Shaping a minibinder for a SUKH-4 immunity protein

A phenylalanine stands on a loop of the target, next to a valine and flanked by acidic residues. The site also takes in the methionines at the start of the chain and a helical stretch bearing tyrosines. The target is a SUKH-4 immunity protein from an Actinomycetes toxin-antitoxin system, possibly one domain of it, and the binder is a helical protein of 94 residues.

Target sequence: MRAMGFWGTFLVARSDRPLPELDGVRELAEHLGWHGVGRDGWQAVQLHRAPQHWQLPMTGTDGREQLLESLQSQTGWPVLAGIVAASDGAQVVGYSPRAGRWSGWLMLERLVDYLGSPYTDCLAVEEDEELPDDDEFWQDRYCEACRPLYELAPAPSIAAPRAVAWAKEAGCAPNVEAVEAALDGGDVFAEDQFFTLLTTLGLPVLTRSNSTDESS

Starting binder: MKFEELSEEELYEILSDLKEEANKLFKMIKKLKRKGELTEEAAEYLEEELEEDLEEVEELARYMKSQGIDTKIAAKVYHDYMNALRFLDYVKFR

In silico complex, binder last:
């Protein structure tokens, strides 16, 4: 089955060298979709069709966490990842030398339908029957679907101060209320919301690298 | 894909039609699964239909965004198609 929407991970880091040349990223060259560069050595790489544990917020997190920690160690700067599922939502994970690890969700409500769909399908719905209009019923279903997701990343109000601490270590001074709004925001596409978050954190605009062919 | 000759009203009409189709296809997946008739061939057909429509929604949403037209409805329709595809993927192996 062909996966629709964007599936993949953006890795964001500051480096004097191209990110695709760094240890850990170089080994993923066949998955490299896009390499963006900005000022002060800030860069992002898009990895698509990466190993399964890289494509989903809920699965196999150890490998990408190890890569993020390695990139932080290799560069000496904060690093950030956006793990996008079907353009509908994303997990964000950041590491910085002093503030440590933080994580958050982008567009979680759409991910709940995707990742928690067995919980929302337990109702028998006849063809002409409307879904229950009981707020308590739907809130209970939502909470059950969200529970495992919140083990991976907290809500925007909890994540935002941690993201600000990360950004300050990156040399930025974002407004915490703006960061919370970006973490709580919604775009049509989660990858677009991720880049809105990067801008809100104060990172420079990233543009496609001049090295554009698929072989290097 | 040339949406530039269409009025804003016509763009919303296309989205309305796509939303109705998403609902219809989702109901069909549920009906076929309940009846034990969601074969591999039926699932492949439904997947291709959903994927074609989703590509149109994506293109329309990007066009509307580029023109400063409100994309709230487009985002909902996009999510409806993605949700139908995820549901299909979930149930075809169960």
């Amino acid at each position: 089955m062909r996966a629709m929407g964007f599936w993949g991970t953006f890795l964001v880091a500051r480096s004097d060298r191209p990110l695709p040349e760094l240890d850990g990223v170089r080994e993923l060259a066949e998955h490299l979709g896009w390499h963006g560069v900005g000022r002060d050595g800030w860069q992002a790489v898009q990895l698509h069709r990466a190993p399964q544990h890289w494509q989903l917020p809920m699965t196999g997190t150890d490998g990408r966490e190890q890569l993020l920690e390695s990139l932080q160690s290799q560069t000496g700067w904060p690093v950030l990842a956006g793990i996008v599922a079907a353009s509908d939502g994303a997990q964000v994970v950041g590491y910085s030398p002093r503030a440590g690890r933080w994580s958050g969700w982008l567009m979680l409500e759409r991910l709940v339908d995707y990742l928690g769909s067995p919980y929302t399908d337990c109702l028998a719905v006849e063809e002409d029957e409307e879904l229950p209009d009981d707020d308590e019923f739907w809130q209970d279903r939502y909470c059950e679907a969200c529970r495992p997701l919140y083990e991976l990343a907290p809500a925007p109000s909890i994540a935002a101060p941690r993201a600000v601490a990360w950004a300050k270590e990156a040399g930025c001074a974002p407004n915490v209320e703006a960061v919370e709004a970006a973490l709580d925001g919604g775009d049509v596409f989660a990858e677009d919301q991720f880049f809105t978050l990067l801008t809100t954190l104060g990172l420079p605009v990233l543009t496609r690298s001049n090295s554009t062919d698929e072989s290097s | 894909m040339k949406f530039e000759e269409l009025s804003e009203e016509e763009l919303y009409e296309i989205l309305s039609d796509l939303k109705e189709e998403a609902n219809k296809l989702f109901k069909m997946i549920k009906k076929l699964k309940r009846k034990g008739e969601l074969t591999e061939e039926a699932a492949e057909y439904l997947e291709e239909e959903l994927e074609e429509d989703l590509e149109e929604v994506e293109e329309l949403a990007r066009y509307m965004k580029s023109q400063g037209i409100d994309t709230k409805i487009a985002a909902k329709v996009y999510h409806d198609y993605m949700n139908a595809l995820r549901f299909l993927d979930y149930v075809k192996f169960r």

Every structure and outcome here comes from computation, and none is measured. Each mutant changes one binder residue and is compared with the working design, the best so far.

Q: Could E20K, in the binder's first helix, cost it some of its grip on the target?

A: No, the predicted grip tightens, and E20K enters the working design. Neither the glutamate nor the lysine keeps up a contact with the target, and binder Met82 loses touch with target Asp88, so the contacts do not explain the gain. The charge reversal might suit this acidic target from a distance.

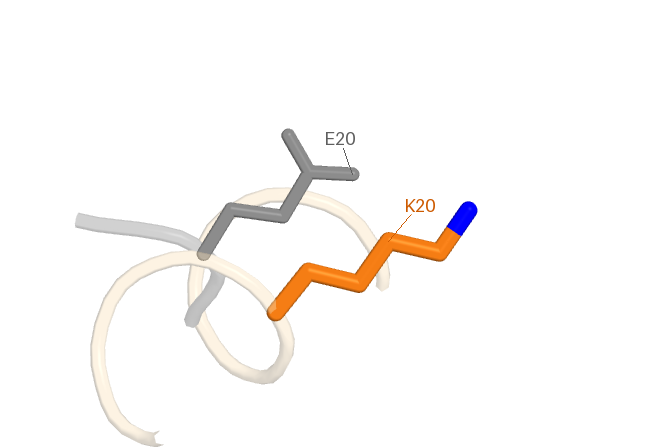
E20K, with the old side chain gray and the new one orange; target residues would be blue, but none is near enough to draw. The close-ups each come from a single predicted structure, whose polar contacts are dashed; only those that persist from model to model count as bonds in the text.

Q: Is the interaction likely to be reinforced by R62F, in the second helix?

A: No, it is likely undermined severely, and the working design keeps Arg62. The arginine lies against target Phe189 and forms a salt bridge with target Asp192, whereas the mutant cannot be placed on the target with confidence. A phenyl ring could in principle meet Phe189, but it offers no charge to the neighbouring acid.

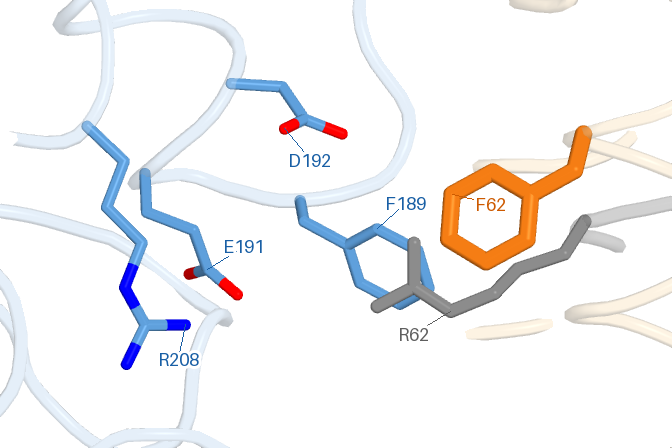
R62F beside target Phe189, Glu191 and Asp192.

Q: Is binding lower or higher after R86M, in the third helix?

A: Much higher, by prediction, and R86M is carried forward. The arginine pairs with target Asp88 and touches target Tyr114. Methionine gives up the salt bridge, keeps Tyr114 and adds target Trp7, while binder Tyr90 loses contact with target Thr120. A flexible, nonpolar chain probably suits this aromatic patch better than a charge that is costly to bury.

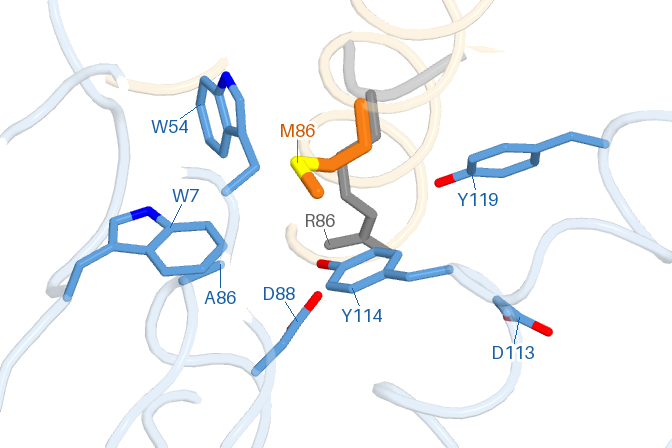
R86M among target residues including Trp7, Asp88 and Tyr114.

Q: Does M86A cost us anything in binding?

A: Yes, a great deal of predicted binding is lost, so Met86 stays. Alanine still touches target Tyr114 but no longer reaches Trp7. Binder Lys31 also loses its salt bridge with target Glu127, and binder Arg34 its hydrogen bond to the backbone of target Val125. Removing the arginine's charge is apparently not enough: the position seems to need nonpolar length too.

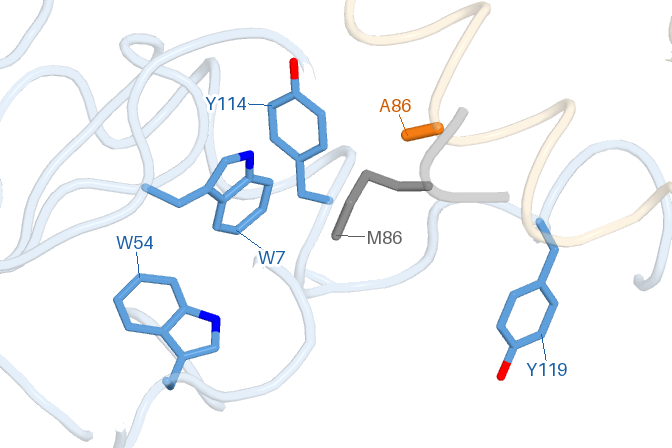
M86A with target Trp7, Trp54, Tyr114 and Tyr119.

Q: Could you let me know whether E51W, in the second helix, is likely to hurt the interaction?

A: Yes, it likely hurts badly, and the mutation is dropped. The glutamate rests against target Met4, and tryptophan touches both Met4 and Arg2. Farther away, binder Lys30, Lys31 and Arg34 lose contacts with target Cys122, Glu127 and Val125, respectively. The bulky ring may shift the binder, and it also removes a negative charge near the target's arginine.

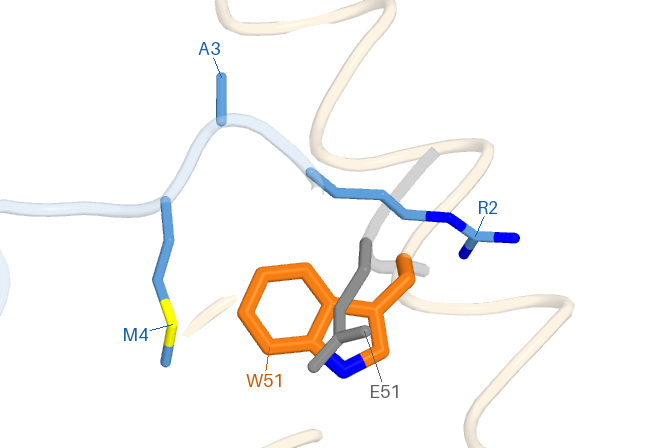
E51W next to target Arg2, Ala3 and Met4.

Q: Does A61I, also in the second helix, favour binding or disfavour it?

A: The prediction strongly disfavours it, and Ala61 is retained. The alanine's methyl group sits against target Val188, and with isoleucine no reliable arrangement of the complex emerges. The helix probably passes too close to this loop to admit a branched side chain.

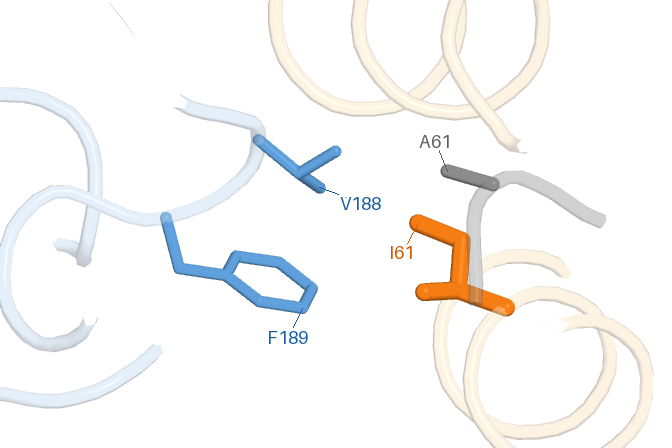
A61I facing target Val188 and Phe189.

Q: Could A61L loosen the binder's grip?

A: Yes, the modelled grip loosens sharply, so alanine remains. Its contact with target Val188 again gives way to an uncertain placement of the binder. Leucine branches farther from the backbone than isoleucine yet also fares badly, which suggests that size matters more here than the branch point.

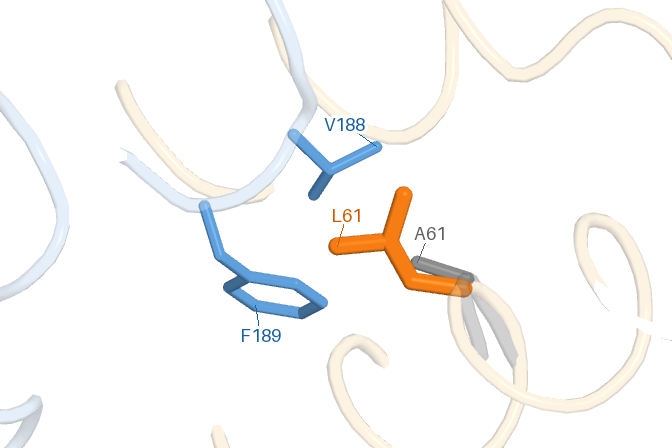
A61L, laid onto the earlier design's pose, with target Val188 and Phe189.

Q: Is K65N, farther along that helix, likely to reinforce the interaction?

A: No, it is expected to undermine it greatly, and Lys65 is kept. The lysine forms salt bridges with target Asp187 and Asp192, while the asparagine mutant has no dependable bound position. Short and neutral, asparagine presumably can neither span these acids nor offset their charge.

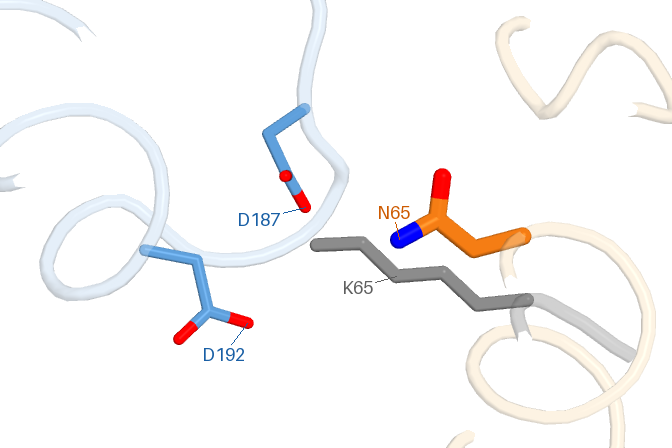
K65N near target Asp187 and Asp192.

Q: Is binding lower or higher after F87W, in the third helix?

A: It is predicted to be lower, and the working design is unchanged. Phenylalanine nestles against target Tyr119 and Leu123, but tryptophan only grazes target Thr120, and binder Lys30 parts from target Cys122. The larger ring system seems unable to settle where the smaller one fits.

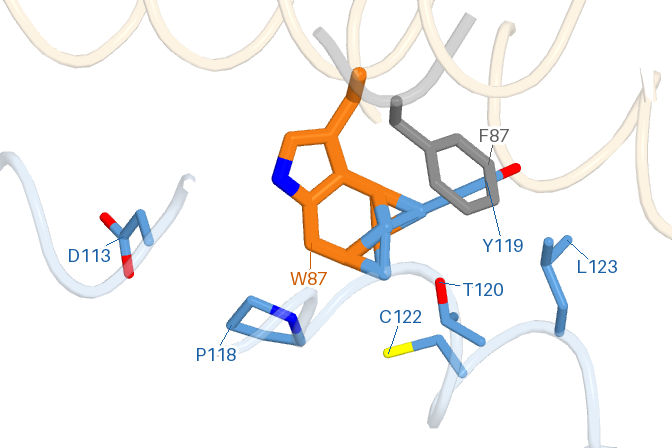
F87W with target residues including Tyr119, Thr120 and Leu123.

Q: Does R62Q cost us anything?

A: Yes, the computed loss of binding is large, and Arg62 stays again. The arginine leans on target Phe189, and with glutamine the model finds no convincing way to dock the binder. Since aromatic and neutral polar replacements both fare badly, the site probably wants a long, positive side chain, able to lie along the ring near the acids.

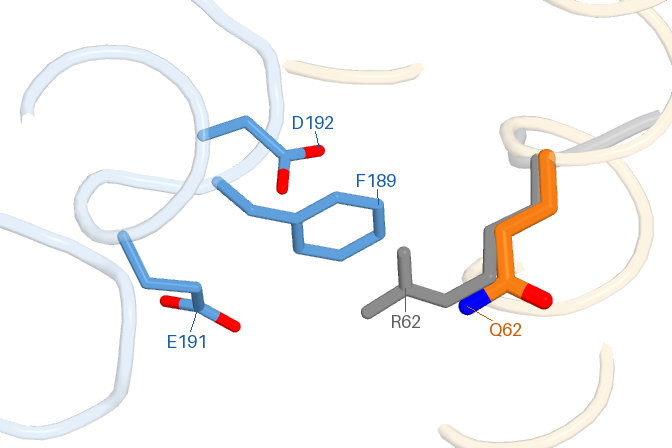
R62Q, laid onto the earlier design's pose, with target Phe189, Glu191 and Asp192.

Q: Is K30M, in the first helix, likely to hurt the interaction?

A: No, it should actually help, and it joins the working design. The lysine touches target Cys122, whereas methionine reaches target Leu131, a plausible partner for an uncharged, greasy chain. The gain comes although binder Lys31 loses target Glu127 and binder Arg34 its bond to the Val125 backbone. Those losses alone therefore may not explain the results for M86A and E51W.

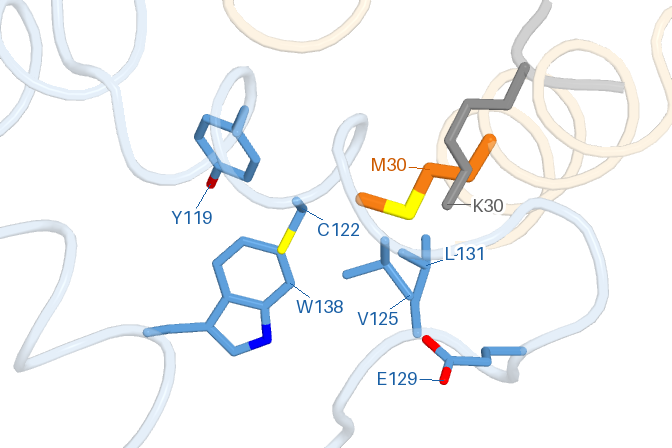
K30M among target residues including Cys122, Val125 and Leu131.

Q: Does L38F, in a binder loop, favour binding or disfavour it?

A: It disfavours it in the model and is left behind. Neither leucine nor phenylalanine makes a lasting contact with the target, so the interface offers no explanation. The ring could disturb the binder's own loop, but that is a guess.

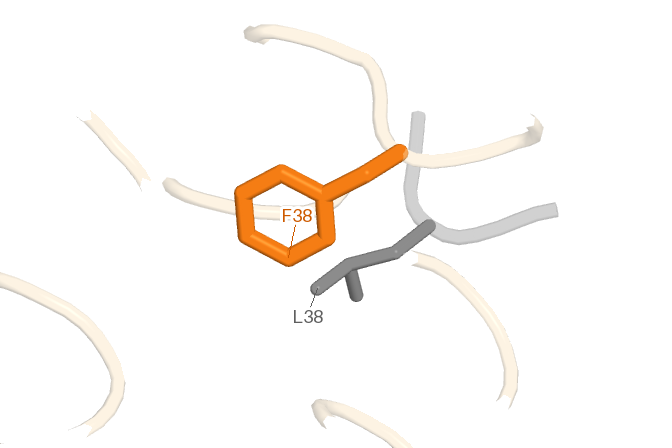
L38F, with no target residue close enough to draw.

Q: Could L85Y, in the third helix, cost the binder some grip?

A: No, the grip is predicted to tighten, and Tyr85 is adopted. Leucine touches target Met4. Tyrosine keeps that contact, adds target Met1 and hydrogen-bonds to the backbone of target Arg2, while binder Asp89 also meets Met1. A ring tipped with a hydroxyl seems well matched to methionines beside an available backbone.

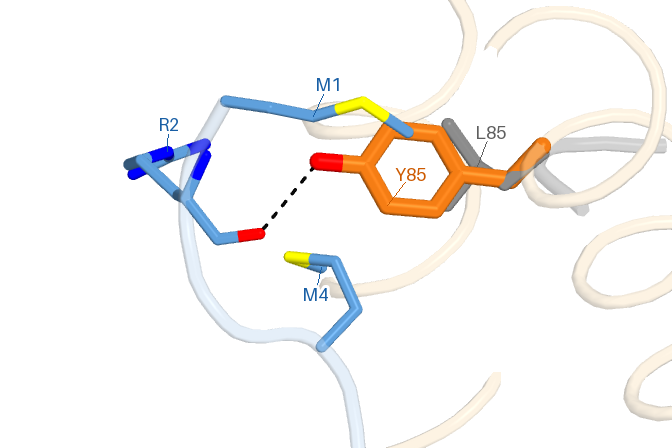
L85Y against target Met1, Arg2 and Met4.

Q: Is the interaction likely to be reinforced by K27N, in the first helix?

A: No, it is likely left much as it is, and the working design keeps Lys27. Neither side chain engages the target steadily, which is consistent with so little change.

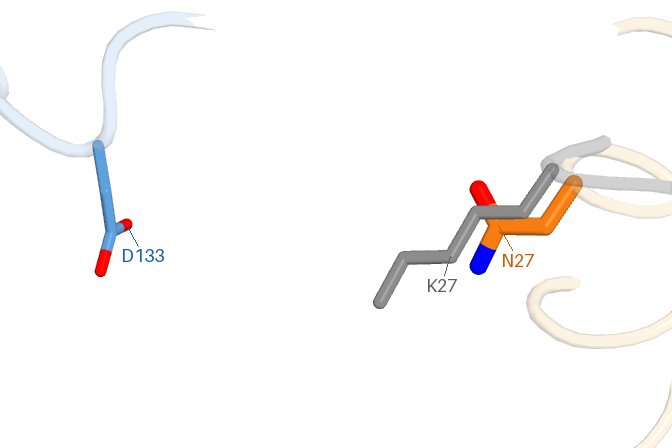
K27N in the vicinity of target Asp133.

Q: Is binding lower or higher after Y85I?

A: Lower, as computed, so Tyr85 stays. Isoleucine merely brushes target Met4, giving up tyrosine's contact with Met1 and its bond to the Arg2 backbone. Binder Glu47 also loses Met1, and binder Glu51 its own bond to that backbone. Like leucine, isoleucine lacks the reach and hydroxyl that probably help hold this end of the target.

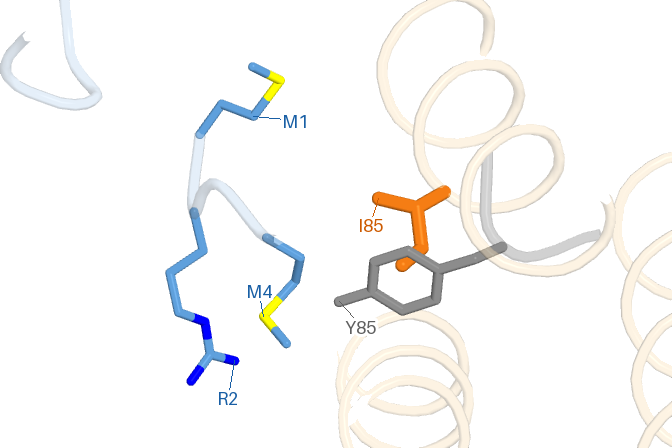
Y85I with target Met1, Arg2 and Met4.

The best design overall carries E20K, K30M, L85Y and R86M. It is predicted to bind far better than the start, with a confidently modelled interface.

Final binder: MKFEELSEEELYEILSDLKKEANKLFKMIMKLKRKGELTEEAAEYLEEELEEDLEEVEELARYMKSQGIDTKIAAKVYHDYMNAYMFLDYVKFR

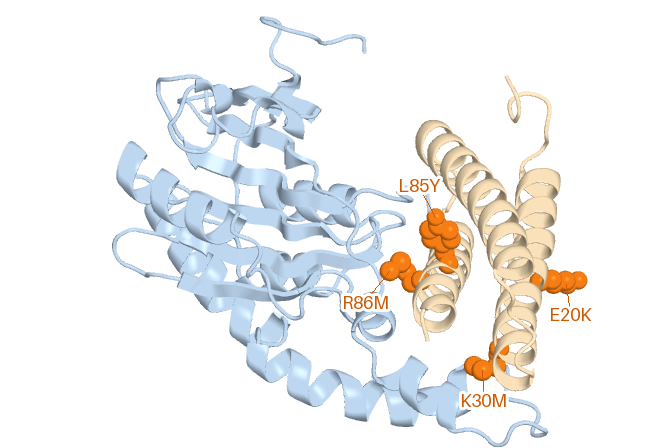
The final complex, with the target pale blue, the binder pale orange and the side chains that differ from the start as orange spheres.

At the target's loop around Phe189, the predictions favor a small residue at binder position 61 and long, positive side chains at 62 and 65, near the acids. Against target Trp7 and Tyr114 they favor methionine at 86 over arginine or alanine. At the start of the target's chain they favor tyrosine at 85 and glutamate at 51, which in the final model forms a salt bridge with target Arg2. Phenylalanine suits position 87 beside target Tyr119, and methionine suits 30, where it finally touches both target Cys122 and Leu131. Lysine at 20 and leucine at 38 are preferred for reasons the contacts do not show.

The changes to avoid, by the same predictions, are adding bulk at 61, removing the charge at 62 or 65, shortening 85 or 86, and placing tryptophan at 51 or 87.